Designing a minibinder for a DUF4252 domain-containing protein

The target is a DUF4252 domain-containing protein from Bacteroidaceae.

Target sequence: MKRMYILGALLWLCSFVTYAQENLFDRFSEMEGVTSVYVSKAMFSMMSDIKVDGLQLEGIGQKLESLQVLNSEKASVIQKLREAVTGFTPKHGYESLVRVRDDGEKVDILLKKHSNSINEFVVLADEPKEFTLIVITGRMSLQDIQDIIGEKKHK

Starting binder: MKKKKKKKALKAITTAVKALVDAIKDFKKKNENHDDPSDDFLEALPAIFETIVDLLSIIAEVVDDKDD

Backbone model:
């Protein structure tokens, strides 16, 4: 009788296993066969001080918060990256904006909206011999990007 | 016509992704001195940034073109 409550308590404790949120960049950036870059908000601010004209013309550069890039051409690393990016799902707040598949090439573009007006754009380019993950965060919505680009083109 | 749009979008996005990766690889190849990284990084940043803007522009155009 009381043994049922003990088994139930153990199952409940296992349900508290939260997926430890490991930053994909931290996990992969030092791995052999990985090309990686991280550009911080501080670095984007320095670019604005040094070279502003192109950034102001686009309007997007002033809204950038971070850039993270992971790239690999090493098969064992590509497999690990493919498994690691399975967390970019609607359950975790990611909305698919673009999904293109052609002859073994895969591109996904995802958007996650954060609570402080920061948006996260994720680009997954999965090719047979090369995998690229790009994460761009900034104080811009998709509409902001479309408005800025549309104004530049006049249509 | 929709198949052709998807192939164009795929090629545009992968081309921009490759350009960004190449800019990063070029930067890393030049930056061998950790004591003075700012000069090489500052020279590479404009190319990396332009590629980011191009990628965002392609994303916006592809999403706008998706109303089919």
């Amino acid at each position: 009788m009381k043994r049922m409550y003990i088994l139930g308590a153990l199952l409940w404790l296992c349900s508290f296993v939260t997926y430890a949120q490991e930053n994909l960049f931290d996990r992969f950036s030092e791995m052999e066969g990985v090309t990686s870059v991280y550009v911080s908000k501080a670095m984007f601010s320095m670019m604005s001080d040094i070279k502003v004209d192109g950034l102001q013309l686009e309007g997007i550069g002033q809204k950038l918060e971070s850039l993270q890039v992971l790239n690999s051409e090493k098969a064992s690393v590509i497999q690990k990256l493919r498994e690691a990016v399975t967390g970019f799902t609607p359950k975790h707040g990611y909305e698919s904006l673009v999904r293109v598949r052609d002859d073994g090439e895969k591109v996904d573009i995802l958007l996650k909206k954060h609570s402080n007006s920061i948006n996260e754009f994720v680009v997954l380019a999965d090719e047979p011999k090369e995998f690229t993950l790009i994460v761009i965060t900034g104080r811009m919505s998709l509409q902001d990007i479309q408005d800025i680009i549309g104004e530049k083109k006049h249509k | 016509m929709k198949k052709k749009k998807k192939k164009k979008a795929l090629k545009a996005i992968t081309t921009a992704v490759k350009a960004l990766v190449d800019a990063i690889k070029d930067f890393k190849k030049k930056n061998e001195n950790h004591d003075d990284p700012s000069d090489d990084f500052l020279e590479a940043l404009p190319a990396i940034f332009e590629t980011i803007v191009d990628l965002l522009s392609i994303i916006a155009e592809v999403v706008d073109d998706k109303d089919d």

All structures and effects on binding here are a model's predictions, not measured results.

1. If we introduce K25R, F41H and I59K, should we expect the binder to improve? Lys25, in its first helix, meets the target's Thr35 and Glu73; Phe41 and Ile59, in its second, touch the target's Met43 and Ile109. Expect a large decline, with no reliable placement on the target. Polar groups may suit the latter two greasy contacts poorly.

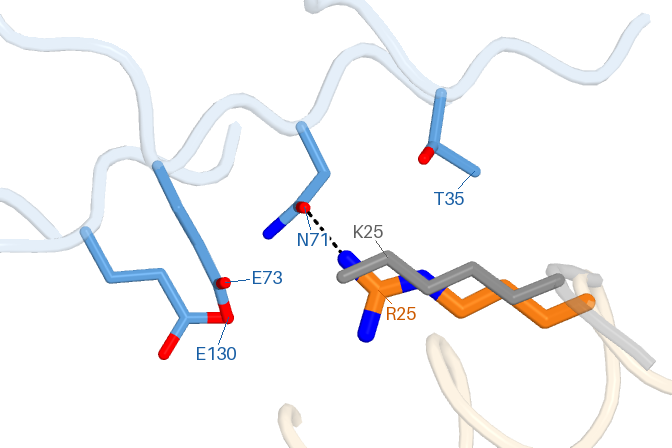
K25R near the target's Thr35 and Glu73, with the old side chain gray, the new one orange and target residues blue. In every panel, a dashed line is a polar contact in that particular model; the text goes by what most predictions agree on, which may be fewer bonds.

2. Do L20K, I52F and V63T impair binding? The original residues touch the target's Ile134, Leu67 and Leu97/Leu142, respectively. Predicted binding is severely impaired, and the docking becomes uncertain. Burying lysine's charge against the target's sheet is one plausible cost.

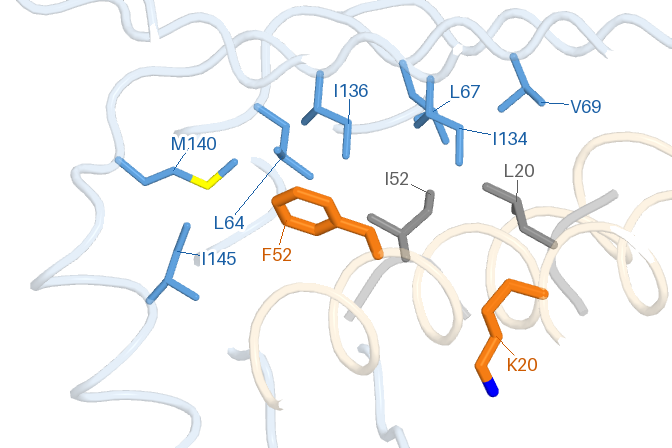
I52F and L20K near the target's Leu67 and Ile134.

3. With F41L, L45F and I59Q, which way would binding move? Phe41 and Leu45 cover the target's Met43, Leu45 also reaches Met47, and Ile59 meets Ile109. Downward, most likely. Leu41 keeps its partner and Phe45 touches the target's Phe44 and Met47, but Gln59 leaves Ile109 for Leu97 and Val98, perhaps a poor setting for an amide.

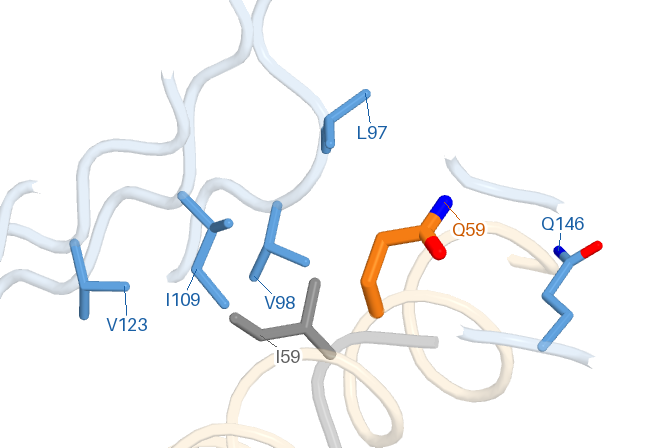
I59Q near the target's Leu97, Val98 and Ile109.

4. Would a variant with L10Q, I59E and K66L beat the parent sequence? Leu10 nestles among the target's Val100, Asp102, Glu105 and Val107, Ile59 meets Ile109, and Lys66 grazes Ser96 and Leu97. It is predicted to fall short, without a dependable pose. Two hydrophobic contacts turn polar, which may explain it.

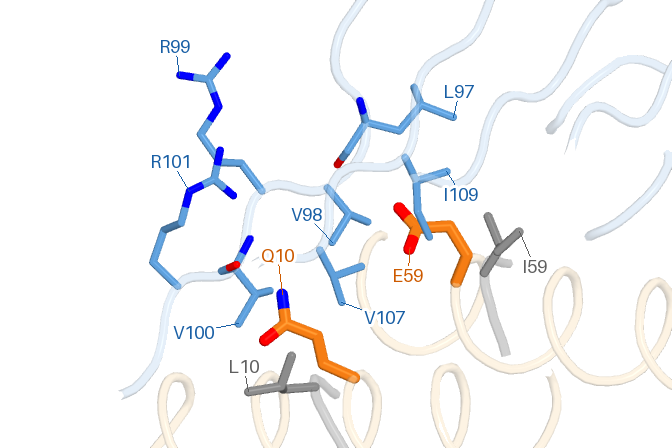
L10Q and I59E near the target's Val100, Val107 and Ile109.

5. What is the net effect of L10M, K25H and L56W? Leu10 sits by the target's Val100 and Val107, Lys25 pairs with Glu73, and Leu56 rests against Met140 and Ile145. The prediction is a large loss, with no trustworthy complex. Tryptophan may be too bulky for this site.

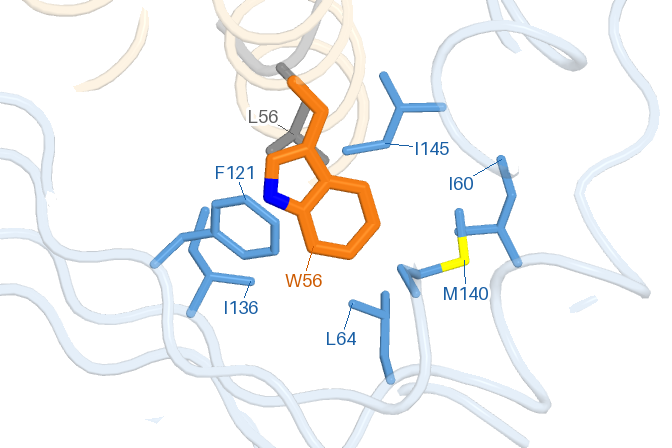
L56W near the target's Met140 and Ile145.

6. What verdict describes the predicted consequence of K6R, L42Q and P46A? Lys6 skims the target's Val100, while Leu42 and Pro46 have no lasting partners. Improvement. Arg6 lies against the target's Val100 and hydrogen-bonds to the Arg101 backbone, while Gln42 reaches Ile50 and Ala46 reaches Val52. Removing proline may also steady the second helix. This variant becomes the parent sequence.

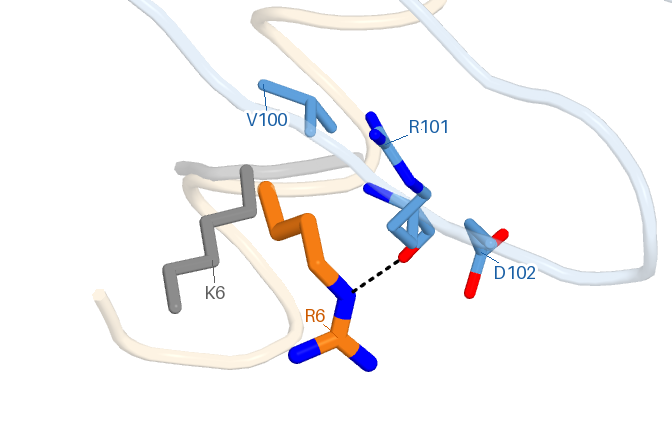
K6R beside the target's Val100, Arg101 and Asp102.

7. Should we expect V21S and S57M to improve the binder? Val21 touches the target's Asn71, and Ser57 its Ile149. No, expect a steep decline and an uncertain pose. Serine may cover the sheet less well, or methionine may crowd the target's helix.

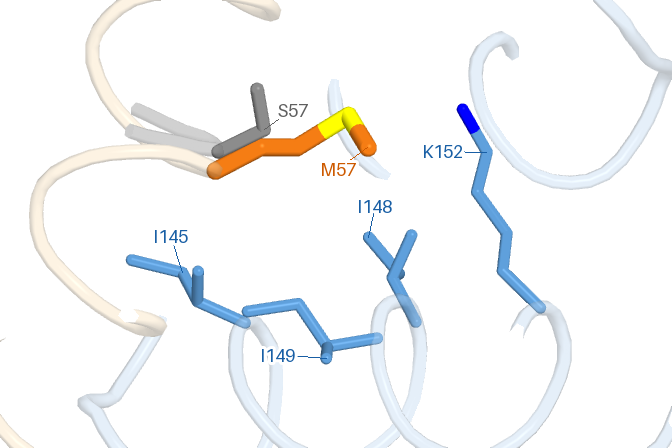
S57M near the target's Ile145 and Ile149.

8. Do L20I and I24Y weaken binding? Leu20 lies on the target's Ile134, and Ile24 on Val37 and Val69. Yes, predicted binding drops sharply, and no convincing pose emerges. Tyrosine plausibly needs more room than there is between helix and sheet.

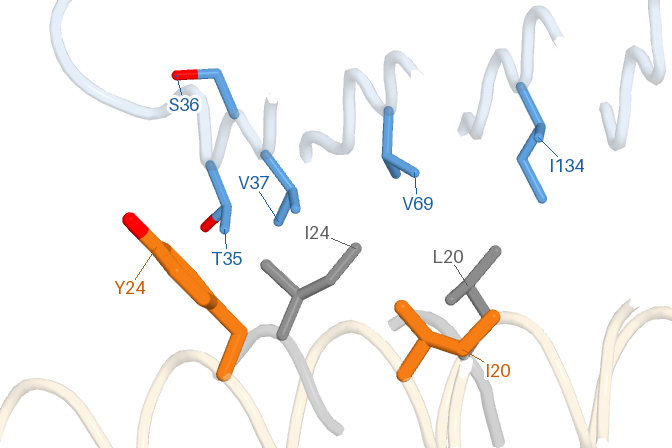
I24Y and L20I near the target's Val37, Val69 and Ile134.

9. If the parent sequence acquires D35E and D36S, where does binding go? Both aspartates lie in the binder's connecting loop, without persistent target contacts. Probably nowhere; the prediction stays about flat. The replacements also stay clear of the target, and are not kept.

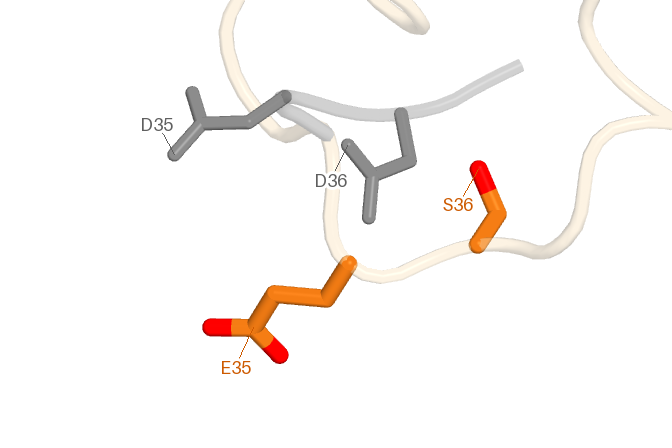
D35E and D36S, with no target residue close enough to draw.

10. Would I24A with D64K outdo the parent sequence? Ile24 touches the target's Val37 and Val69, and Asp64 brushes Gln146. Yes, a gain is predicted. Ala24 keeps both valines and Lys64 still only brushes Gln146, while the binder's Leu20, Val21 and Phe27 gain the target's Leu67, Thr132 and Val39. A smaller side chain may let the helix settle closer. Both substitutions are carried forward.

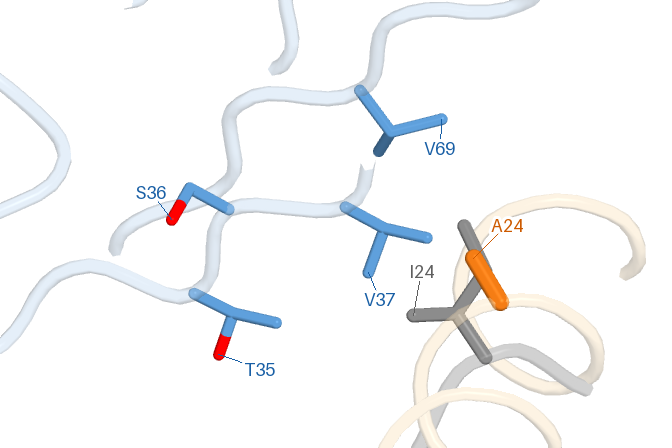
I24A against the target's Val37 and Val69.

11. What net effect do E50Y and L56Q have? Glu50 grazes the target's Val52 and Leu57, while Leu56 fits among Phe121, Ile136 and Ile145. A net loss is predicted. Tyr50 engages the target's Val52, but Gln56 retains only Ile145, and the binder's distant Leu10 loses contacts. The hydrophobic pocket probably suits leucine better than glutamine.

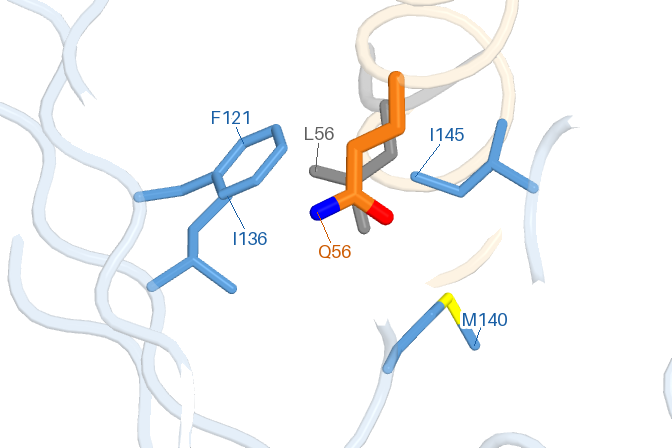
L56Q among the target's Phe121, Ile136 and Ile145.

12. What is expected of L10D, F27M and E50F? Leu10 occupies the target's Val100–Val107 hairpin, Phe27 touches Val39, and Glu50 skirts Val52 and Leu57. Decline. Met27 keeps its partner and Phe50 adds packing, but Asp10 holds only the target's Val100. Its charge may be repelled by the target's Asp102 and Glu105.

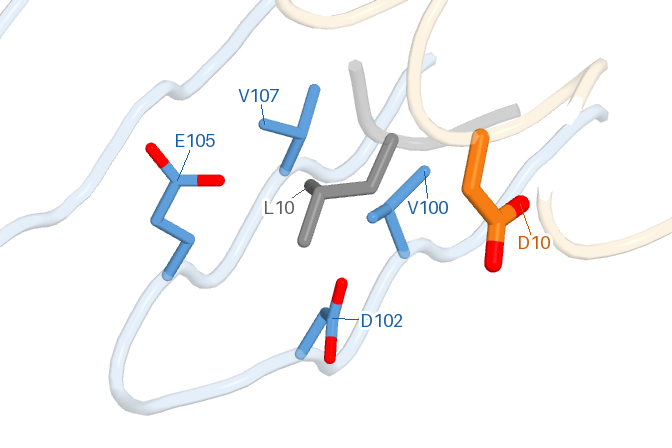
L10D near the target's Val100, Asp102, Glu105 and Val107.

13. If we introduce L10M and L55Q, should binding improve? Leu10 sits in that same hairpin, and Leu55 lies just off the target's Val123, Ile134 and Ile136. No, expect a large decline. Met10 spreads further along the hairpin and Gln55 meets the target's Val98, but the binder shifts, losing contacts with the target's Ile109, Leu67 and Val69. Leu55 may support the original fit despite its light contact.

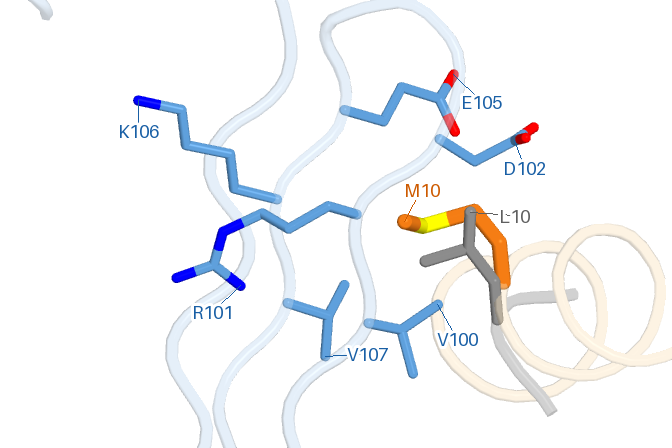
L10M along the target's Val100–Val107 hairpin.

14. Do F49V, E50A and D68N impair binding? Phe49 touches the target's Met47, Leu57, Ile60, Gly61 and Leu64, Glu50 grazes Val52 and Leu57, and terminal Asp68 is free. No, they improve predicted binding. Val49 trades the target's Gly61 for Phe44, Ala50 just brushes Leu57, and Asn68 stays free. The binder's Gln42 gains hydrogen bonds to the target's Met46 and Ser48 backbones, suggesting that less bulk permits a snugger fit. This becomes the parent sequence.

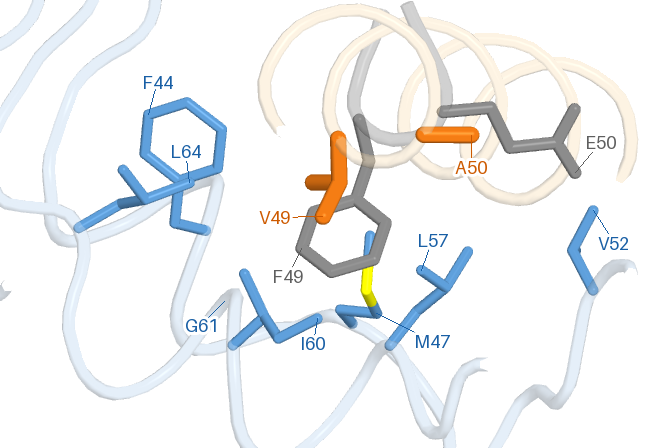
F49V and E50A near the target's Phe44, Met47, Leu57 and Ile60.

15. Which way would L10S, I13V and V17L move binding? Leu10 fills the target's hairpin, Ile13 touches Val107 and Ile109, and Val17 touches Thr132 and Ile134. Downward, the model suggests. Ser10 keeps only the target's Val100, Val13 nearly loses its partners, and Leu17 moves to Val107, Val123 and Ala125. The shorter side chains probably leave gaps, and the binder's Arg6 also lets go.

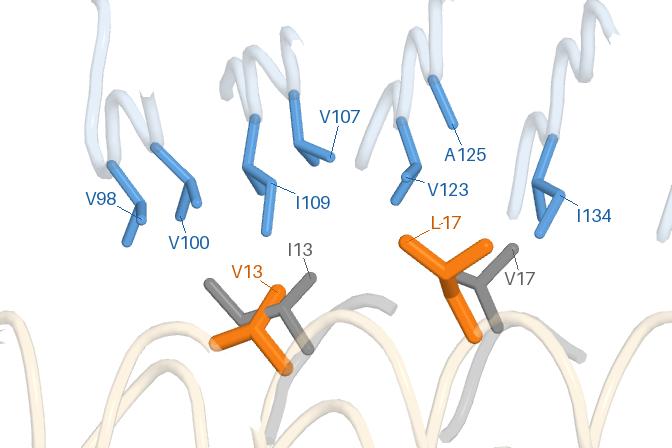
V17L and I13V near the target's Val107, Ile109 and Val123.

16. Would I52Q, L56K and S57H beat the parent sequence? Ile52 contacts the target's Leu64, Leu67 and Ile136; Leu56 contacts Phe121, Leu142 and Ile145; Ser57 skims Ile145 and Ile149. Probably not; weaker binding is predicted. His57 engages both isoleucines, but Gln52 loses the target's Leu67 and Lys56 loses Leu142. Burying polar groups here is likely costly.

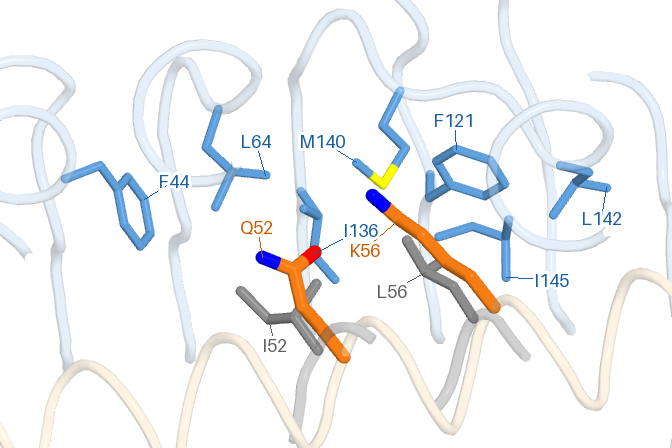
L56K and I52Q near the target's Leu64, Phe121 and Ile145.

17. What is the net effect of K18A, A24K and A46E? Lys18 forms salt bridges with the target's Glu127 and Glu130, Ala24 faces Val37 and Val69, and Ala46 touches Ile50. A large loss is predicted, leaving the pose unresolved. The salt bridges necessarily go, and lysine probably fits the valines poorly.

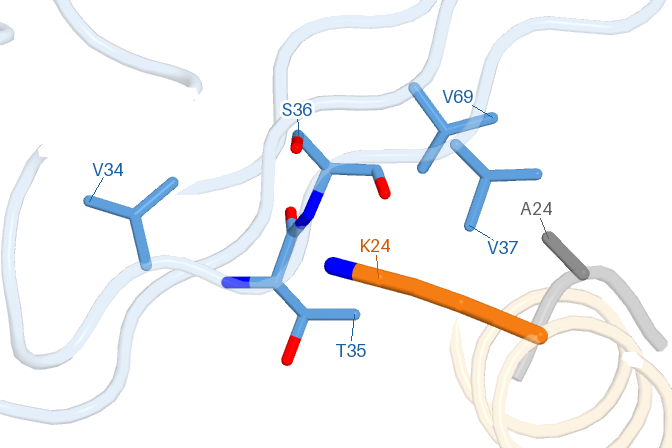
A24K near the target's Val37 and Val69.

18. Which word sums up the prediction for K25N, I48F and I59Y? The original residues touch the target's Thr35, Phe44 and Ile109/Leu142, respectively. Decline, and a large one. Asn25 nearly loses its partner, Phe48 moves to the target's Leu67, Ile134 and Ile136, and Tyr59 meets Leu97 and hydrogen-bonds to Glu95. The rings may force the accompanying shift in pose, which detaches the binder's Arg6.

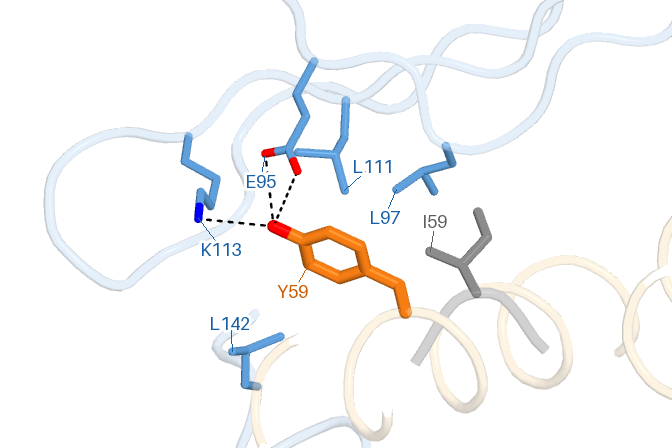
I59Y near the target's Glu95 and Leu97.

19. Should we expect L10F, L20P and K64Y to help? Leu10 occupies the target's hairpin, Leu20 touches Leu67 and Ile134, and Lys64 grazes Gln146. No, expect much weaker binding. Tyr64 gains packing and a backbone hydrogen bond at the target's Gln143, but Phe10 loses Glu105 and Val107, and Pro20 loses Leu67. Proline probably distorts the first helix.

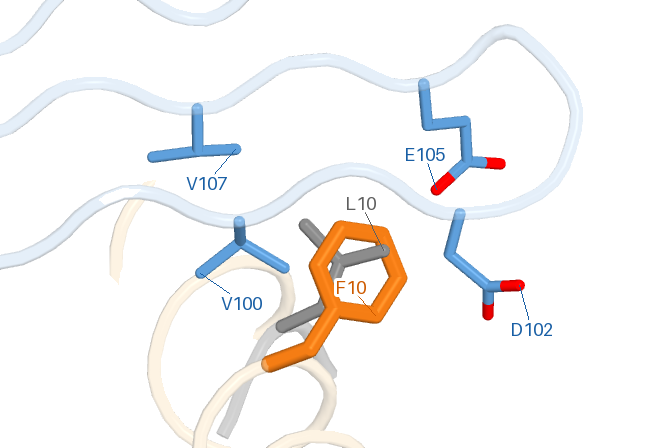
L10F near the target's Val100, Asp102 and Val107.

The best design is variant 14, carrying K6R, I24A, L42Q, P46A, F49V, E50A, D64K and D68N. Its modelled interface is confident, and it is predicted to bind far better than the starting binder.

Final sequence: MKKKKRKKALKAITTAVKALVDAAKDFKKKNENHDDPSDDFQEALAAIVATIVDLLSIIAEVVKDKDN

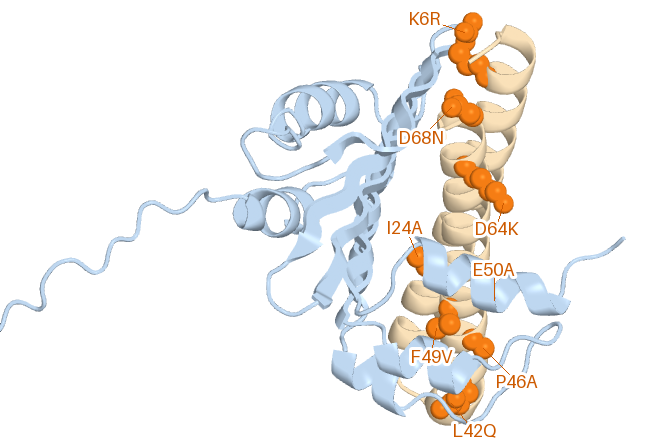
The final complex, with the target pale blue, the binder pale orange and substituted side chains as orange spheres.

What does this target want from a binder? The predictions favor two helices with closely fitted hydrophobic faces, although substitutions always came in groups, so individual preferences are inferences. In the binder's first helix, Leu10, Ile13, Val17 and Leu20 cover the target's sheet, and a small residue suits position 24. In the second, Phe41 and Leu45 cover the target's Met43, while positions 49, 52, 56 and 59 favor aliphatic side chains. Polar partners belong at the edges: binder Arg6 and Gln42 for backbone hydrogen bonds, and Lys7 and Lys18 for the target's acidic residues.

The predictions argue against polar groups on the hydrophobic face, large rings at binder positions 24, 56 and 59, and proline within a helix. Every variant replacing Leu10, Leu20, Leu56 or Ile59 is predicted to bind less well, even when it makes new contacts elsewhere.